A helical minibinder against protein AbiQ

The binder covers a surface of protein AbiQ, from Erysipelotrichales, made of two helical stretches and the loop between them. Charged and polar side chains line much of this surface, alongside a tyrosine on one helix and a methionine and a proline in the loop. The binder is a helical miniprotein of 83 residues that meets the site with its first two helices.

Target sequence: MHDYEIKKLSEQFYKDYPHDQYQEILTKDGRSYDVVLFEIDYLADYYVCVPFRTEMKHNNGYKFKFSDRSKKHQSGLDFSKLVIVSKDDYIGESSTIDIDEYKEFEKQEDYIHNNLEKYIYGYVEHVNGHMPLHIKQFERKYKYSTLKYFHKELGIIIKR

Starting binder sequence: SLKEKEKILKQYEKYLKNIIKNGSPKQQELAVMNIAEFLLEEIDDEKVKKAAKKVKNAKEMLELVKKVRKMLKKLIKEEEERQ

Structure prediction before any mutation:
Amino acid sequence: MHDYEIKKLSEQFYKDYPHDQYQEILTKDGRSYDVVLFEIDYLADYYVCVPFRTEMKHNNGYKFKFSDRSKKHQSGLDFSKLVIVSKDDYIGESSTIDIDEYKEFEKQEDYIHNNLEKYIYGYVEHVNGHMPLHIKQFERKYKYSTLKYFHKELGIIIKR
Amino acid sequence: SLKEKEKILKQYEKYLKNIIKNGSPKQQELAVMNIAEFLLEEIDDEKVKKAAKKVKNAKEMLELVKKVRKMLKKLIKEEEERQ
Repeated sequence: MHDYEIKKLSEQFYKDYPHDQYQEILTKDGRSYDVVLFEIDYLADYYVCVPFRTEMKHNNGYKFKFSDRSKKHQSGLDFSKLVIVSKDDYIGESSTIDIDEYKEFEKQEDYIHNNLEKYIYGYVEHVNGHMPLHIKQFERKYKYSTLKYFHKELGIIIKR
Repeated sequence: SLKEKEKILKQYEKYLKNIIKNGSPKQQELAVMNIAEFLLEEIDDEKVKKAAKKVKNAKEMLELVKKVRKMLKKLIKEEEERQ
């Protein structure tokens, strides 16, 4: 178990990203979510933090499927609720998750990482005008994602 | 509409030509994955969907995009002639 890979975000994160201004960022009864820290090559100075959640009723993430309990609760890693933070900023305590889900994550890590990169890349290239999405596709994938809050970290410059 | 999808694929063709020449292997992979998803979700043709699942690289995706554009242009012309 690599406890530095699964963390909580710090109290300071939620002070700087309050829910009333960042409505898509997940909160849970005043507690932070457990997140996996991903490193993506072209975002070398940042962690991409992806929350574990239940009741993930969309397909913009990785749904756990090895155990019946995970499937019953619709548990998964929600790509649409990612946050991007500078390394050593906003990272709080180490955390643990369900052992069956941790084992599934380890087995599927490369698949999950590659699909996370695809999810981010599709957004960035759409917003930059390089690979535009059809409006229905953009809405299905990105309308309610947190990615709009991290344009600076993603290197997106919106003209006008 | 068919016209909007054809315009998007025109931009994908331009983008693919550029990243084949100038893009990293990782950029090419990510582009192929996203364009394949577009074809699977937005193009109502089973041969196109089957081909999109089998594309291995950016050069193959470029050729598929060109073929789908030709198909869409034909369908657009046929639709206009019925109007």

All structures here are computed, and every effect on binding is an estimate that no experiment has checked. Each variant is built on the best design so far, called the reference, and is compared with it. Changes are always made in the binder, and residues numbered above 100 always belong to the target.

1. The change N34->I replaces an asparagine on binder helix 2 that hydrogen-bonds to the backbone of target K118 and lies against M131. For this variant, the predicted affinity improves. Isoleucine gives up the hydrogen bond but touches target K118, Y121, G122 and M131. A compact hydrocarbon probably suits this spot, where glycine leaves room among a ring, a methionine and the nonpolar stem of a lysine. The variant becomes the reference.

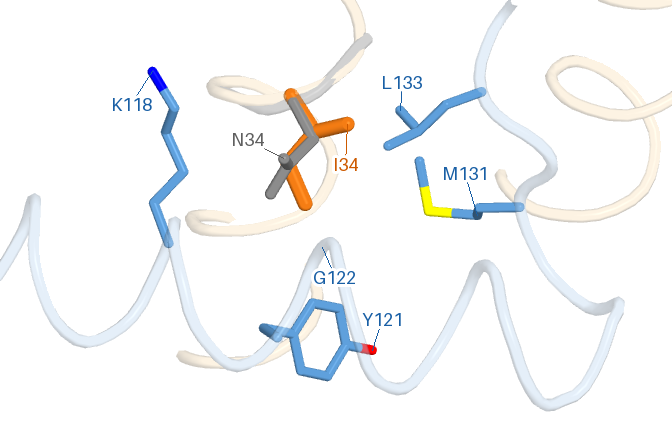
N34->I is shown with the old side chain in gray, the new one in orange, and target K118, Y121, G122 and M131 in blue. Dashes in these pictures mark polar contacts in a single prediction; the discussion ignores those that don't recur across predictions.

2. A31->M enlarges a helix 2 alanine that rests on target M131. If tested, this variant should come out far behind the reference. The methionine still reaches M131, but binder I35 no longer does, and hydrogen bonds disappear between binder Y12 and the target P132 backbone and between binder E41 and target Q137. The extra bulk seems to wedge a close fit apart, and alanine stays.

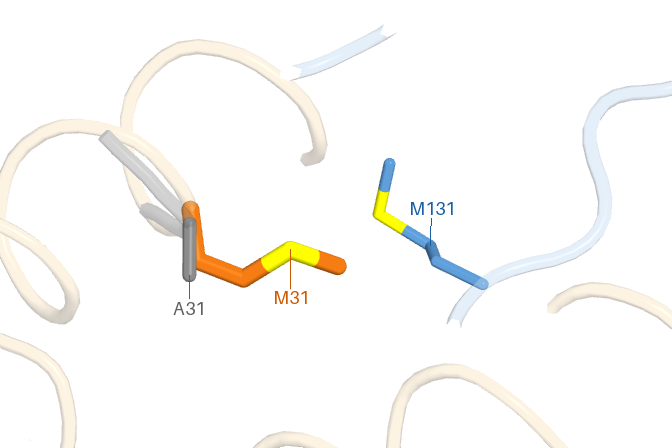
A31->M is shown beside target M131.

3. E4->L alters a helix 1 glutamate that grazes target H134, while I34->Q replaces the isoleucine lying among target K118, Y121, G122 and M131. Under these changes, predicted binding is much worse. No reliable bound arrangement emerges, so there are no new contacts to read. A long polar side chain in the nonpolar site around position 34 is a plausible cause, though the two changes are not separated. Neither is kept.

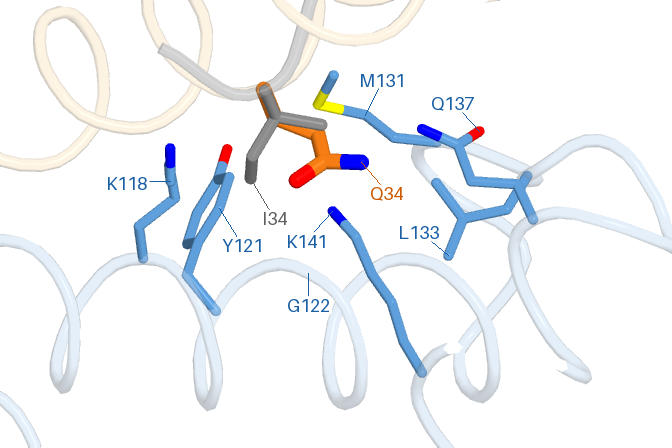
I34->Q is shown amid target residues including K118, Y121, G122 and M131.

4. L30->W and E37->D both fall on helix 2, where the leucine lies across target E117, K118 and Y121 and the glutamate forms salt bridges with K118 and K141. Under this pair, the computed affinity moves downward. Tryptophan keeps those leucine contacts and adds a hydrogen bond to target N114, but aspartate pairs only with K141. Binder F38 gains contact with target H134, while binder M33 leaves N114 and binder E41 loses its bond to Q137. The shorter acid, the bulkier ring or both may be responsible, and the reference stands.

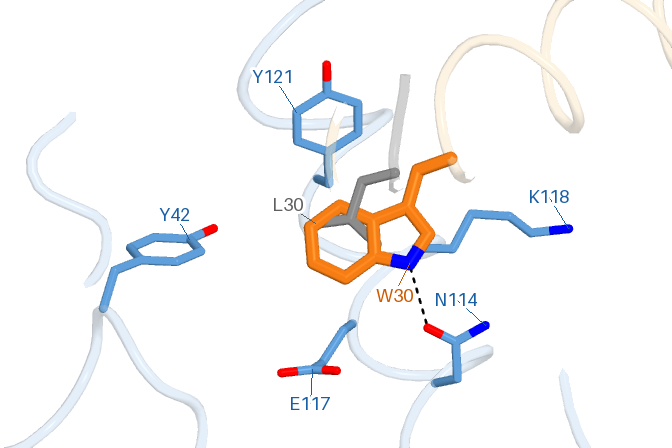
L30->W is shown with target Y42, N114, E117, K118 and Y121.

5. Q27->R replaces a helix 2 glutamine that leans on target Y121, and M71->L alters a helix 4 residue with no lasting target contact. The sequence containing both is predicted to bind with about the same tightness. Arginine only brushes Y121, and the leucine likewise finds no steady partner. The glutamine's contact thus appears to be dispensable, but neither change is carried forward.

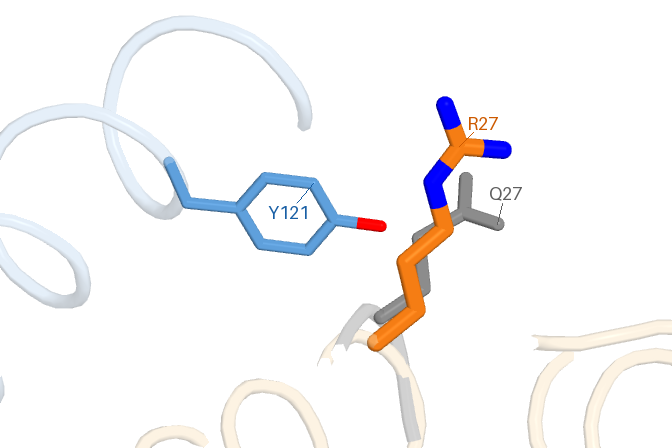
Q27->R is shown next to target Y121.

6. K26->Y, I34->H and E41->D span helix 2. Binder K26 hydrogen-bonds to target N114 and pairs with E117, I34 fills the site by G122, and E41 bonds to Q137 and pairs with R140. With these changes introduced, the expected affinity falls sharply, and the binder cannot be placed with confidence. Removing one charge, shortening another and putting a polar ring in a nonpolar site could each contribute. All are dropped.

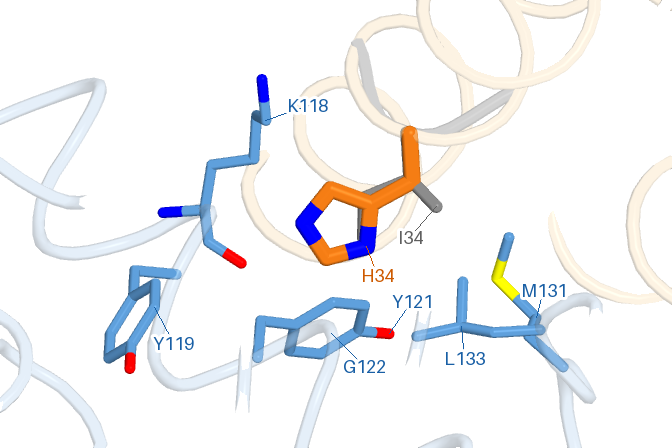
I34->H is overlaid on the reference's pose, near target K118, Y121, G122 and M131.

7. Y15->D removes a helix 1 tyrosine that hydrogen-bonds to target Y121 and E125 and lies against H130 and M131. With it, E37->Q neutralizes the partner of target K118 and K141. For this variant, the predicted affinity declines steeply, and no dependable complex is found. Aspartate would bring a negative charge near target E125, and glutamine cannot form salt bridges, so either may do harm. The reference is unchanged.

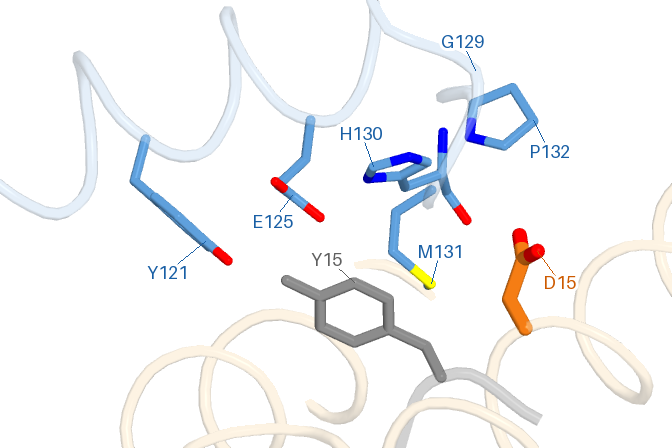
Y15->D is shown with target Y121, E125, H130 and M131.

8. L30->V, F38->V and E41->D each shorten a helix 2 side chain. The leucine covers target E117, K118 and Y121, the phenylalanine skims H134 and Q137, and the glutamate engages Q137 and R140. If tested, this combination should finish well behind the reference. Its position on the target is uncertain. The shorter side chains may fail to span the gap between the proteins, although none can be singled out, and none is kept.

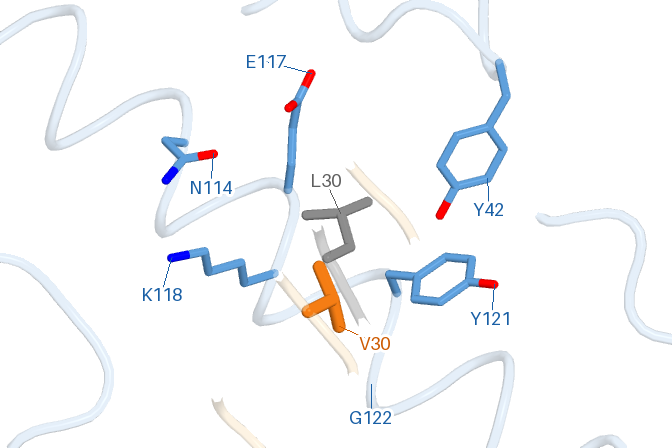
L30->V is shown among target residues including E117, K118 and Y121.

9. Q11->K and Y15->R lie a turn apart on helix 1. The glutamine touches target P132, while the tyrosine bonds to Y121 and E125 and rests on H130 and M131. Under these changes, modelled binding is better. Lysine keeps the P132 contact, and arginine forms a salt bridge with E125 and a hydrogen bond to H130 while still lying along H130 and M131. Adding a charge pair without sacrificing packing is the likely benefit, though the lysine may share the credit. Both enter the reference.

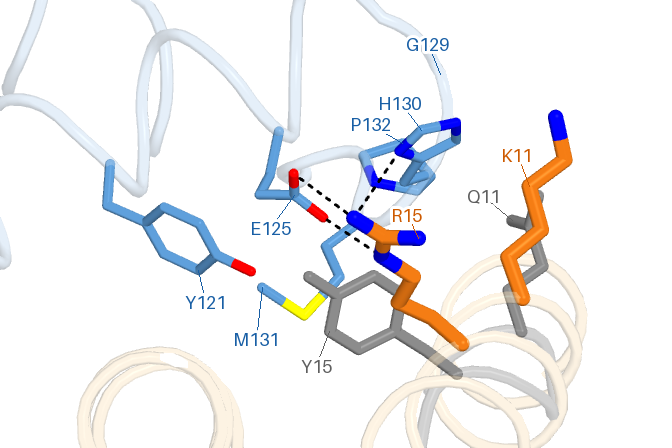
Y15->R and Q11->K are shown with target E125, H130, M131 and P132.

10. Y12->I on helix 1 accompanies A31->L and M33->Q on helix 2. The tyrosine covers target M131 and P132 and bonds to the P132 backbone, the alanine touches M131, and the methionine lies on N114 and K118. Under this set, the predicted affinity moves far downward. Binder I12 retains only M131, L31 scarcely meets Y121 and M131, and Q33 hydrogen-bonds to N114. Binder R15 also loses contact with target M131, and I34 with G122. The fit around the target loop seems to loosen, perhaps through both the missing ring and crowding at position 31. The variant is set aside.

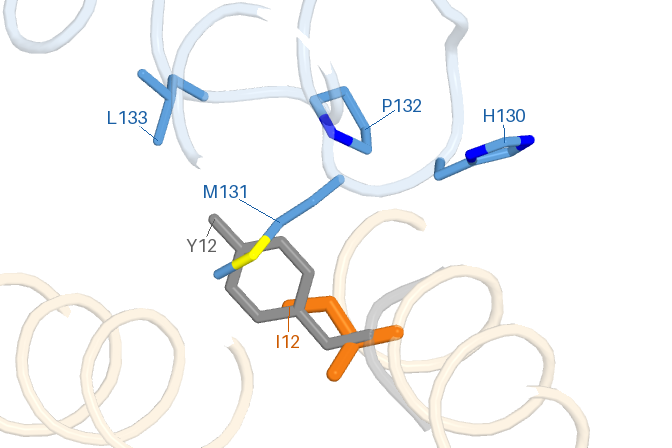
Y12->I is shown against target H130, M131, P132 and L133.

11. M33->S trims the methionine resting on target N114 and K118, and E42->N replaces a helix 2 glutamate in faint contact with H134, Q137 and R140. The sequence containing them is expected to bind about as tightly as the reference. Serine touches and hydrogen-bonds to K118, asparagine meets H134 and bonds to Q137, and binder I34 loses target G122. Small gains and losses may cancel, and neither change is adopted.

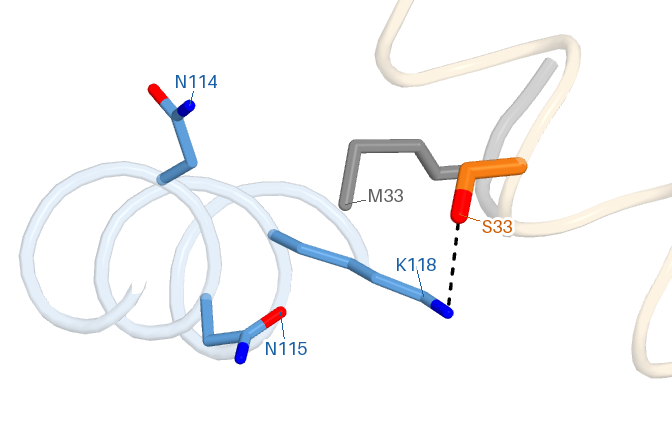
M33->S is shown with target N114, N115 and K118.

12. K5->S and K11->Y on helix 1 are combined with E42->Q. Binder K5 grazes target H134, K11 sits on P132, and E42 lightly meets H134, Q137 and R140. With these introduced, the computed affinity falls a long way. The binder shifts: Y11 bonds to the target P132 backbone and lies on L133 and H134, Q42 touches R140, and S5 has no steady partner. Binder Y12 leaves P132 for hydrogen bonds to Q137 and the H134 backbone, and binder E4 pairs with target K136, but the bridge from R15 to E125 breaks. The new contacts apparently do not repay the lost ones, and the reference stands.

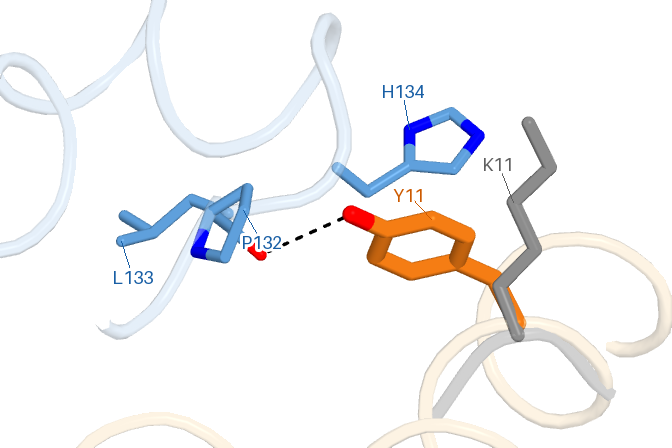
K11->Y is shown by target P132, L133 and H134, with the old binder overlaid on the new pose.

13. K11->D, R15->S and K26->E replace basic residues. Binder K11 touches target P132, R15 engages E125, H130 and M131, and K26 bonds to N114 and E117. For this variant, the predicted affinity declines greatly, and the complex has no trustworthy geometry. Target E117 and E125 both lose their positive partners, and E117 may repel the new glutamate, so a charge mismatch is a reasonable inference. The changes are discarded.

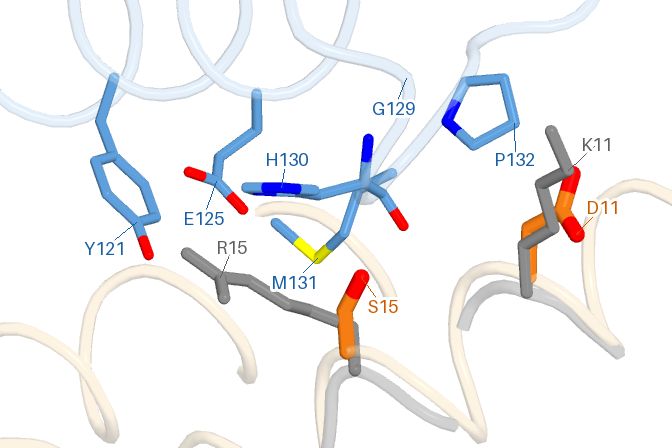
R15->S and K11->D are overlaid on the reference's pose, beside target E125, H130, M131 and P132.

14. S1->L changes the binder's first residue, which precedes helix 1 and makes only glancing contact with target H134. If tested, it should come out roughly level with the reference. Leucine makes no lasting contact, probably because this tip is too peripheral to offer it a surface. Serine is retained.

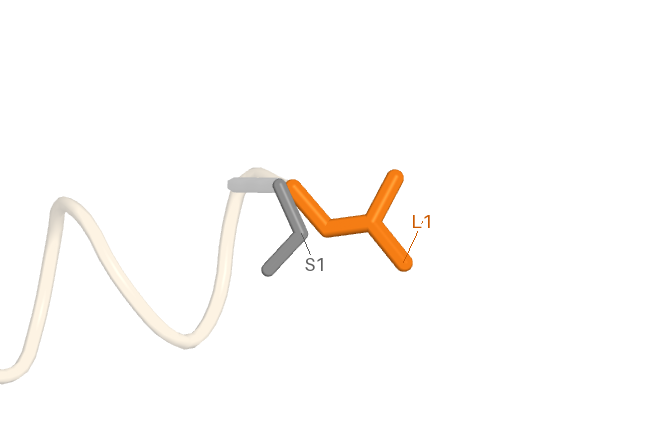
S1->L is shown with no target residue near enough to draw.

15. K26->L removes the lysine that bonds to target N114 and E117, and I34->W enlarges the isoleucine against Y121, G122 and M131. Under this pair, predicted binding is far worse, with no convincing placement of the binder. Tryptophan may be too large for the space beside G122, but the loss of the lysine's charge could also matter. Neither is kept.

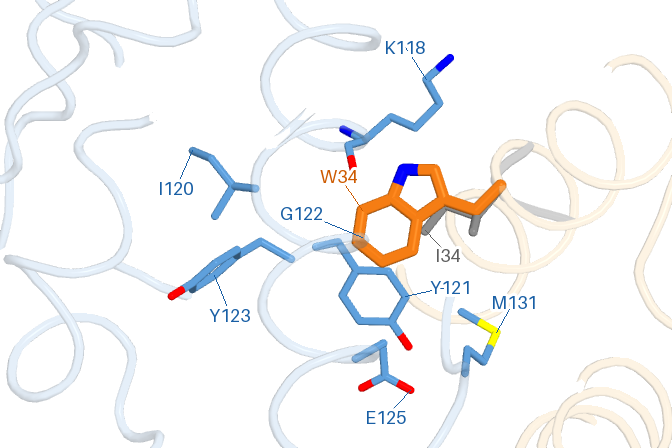
I34->W is overlaid on the reference's pose, among target K118, Y121, G122 and M131.

16. N18->Y on helix 1 joins Q27->I and E42->Y on helix 2. The asparagine has no steady target contact, the glutamine touches and hydrogen-bonds to target Y121, and the glutamate only skims H134, Q137 and R140. Under these changes, the modelled affinity moves upward. Binder Y42 lies against H134 and Q137 and bonds to the Q137 backbone, I27 rests on Y121, and Y18 remains without a partner. Binder E37 gains a salt bridge to target R140, while E41 loses its bond to Q137. Fuller coverage by the ring at position 42 may explain the gain, though no change is isolated. All three enter the reference.

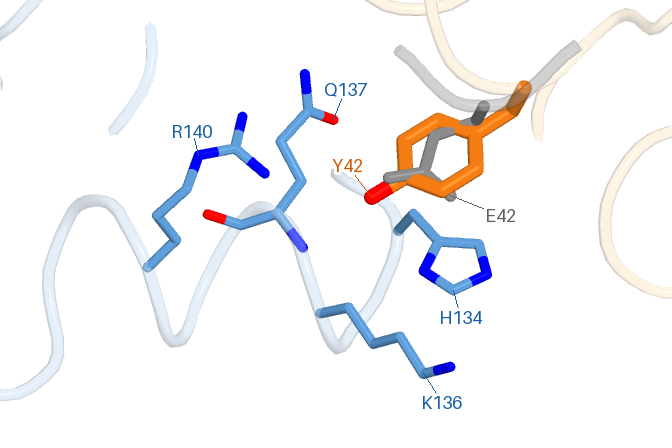
E42->Y is shown with target H134, K136, Q137 and R140.

17. A31->K, I34->Y and Y42->L all lie on helix 2. The alanine touches target M131, the isoleucine sits among K118, Y121, G122 and M131, and the tyrosine holds H134 and Q137. The sequence containing these changes is predicted to bind far more loosely, and its bound arrangement is unresolved. Crowding around M131 would agree with earlier enlargements at positions 31 and 34, and losing the tyrosine's hydrogen bond may add to the cost. The variant is not retained.

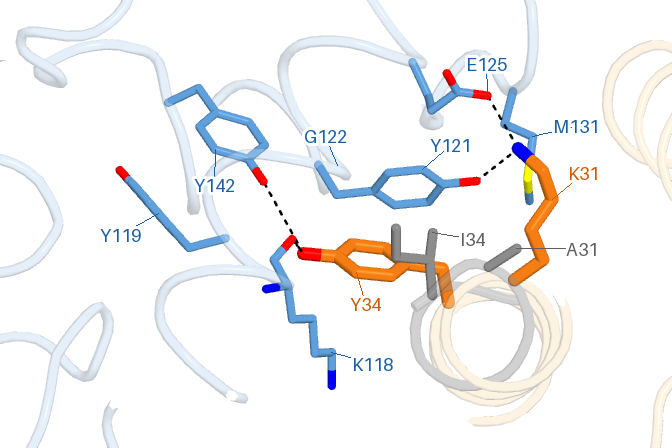
I34->Y and A31->K are shown near target K118, Y121, G122 and M131.

The best design is variant 16, which carries Q11->K, Y15->R, N18->Y, Q27->I, N34->I and E42->Y. It is predicted to bind far better than the starting design, and its interface is modelled with confidence.

Final binder sequence: SLKEKEKILKKYEKRLKYIIKNGSPKIQELAVMIIAEFLLEYIDDEKVKKAAKKVKNAKEMLELVKKVRKMLKKLIKEEEERQ

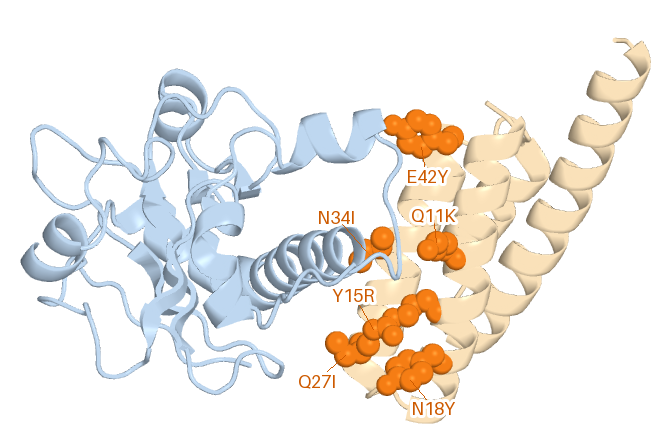
The final complex shows the target in pale blue and the binder in pale orange, with side chains that differ from the start as orange spheres.

The predictions favor a close, largely nonpolar fit around target Y121, G122, M131 and P132. The clearest evidence, from single changes, supports isoleucine over asparagine at binder position 34 and a small alanine over methionine at 31. Binder I27, L30 and I35 extend this patch, and Y12 both covers the target loop and hydrogen-bonds to its backbone.

Around that center, the favored design matches charges with long side chains: binder R15 and K26 face target E125 and E117, while binder E37 and E41 face the basic group of K118, R140 and K141. A tyrosine at binder position 42 covers target H134 and Q137. These preferences are less certain because they rest on combined changes. Binder positions 1, 27, 33 and 71 appear to tolerate substitution.

The predictions disfavor added bulk at position 31. They also disfavor combinations that put glutamine or an aromatic ring at 34, shorten the acids at 37 or 41, remove the positive charges at 15 or 26, or take binder Y12 away from target P132.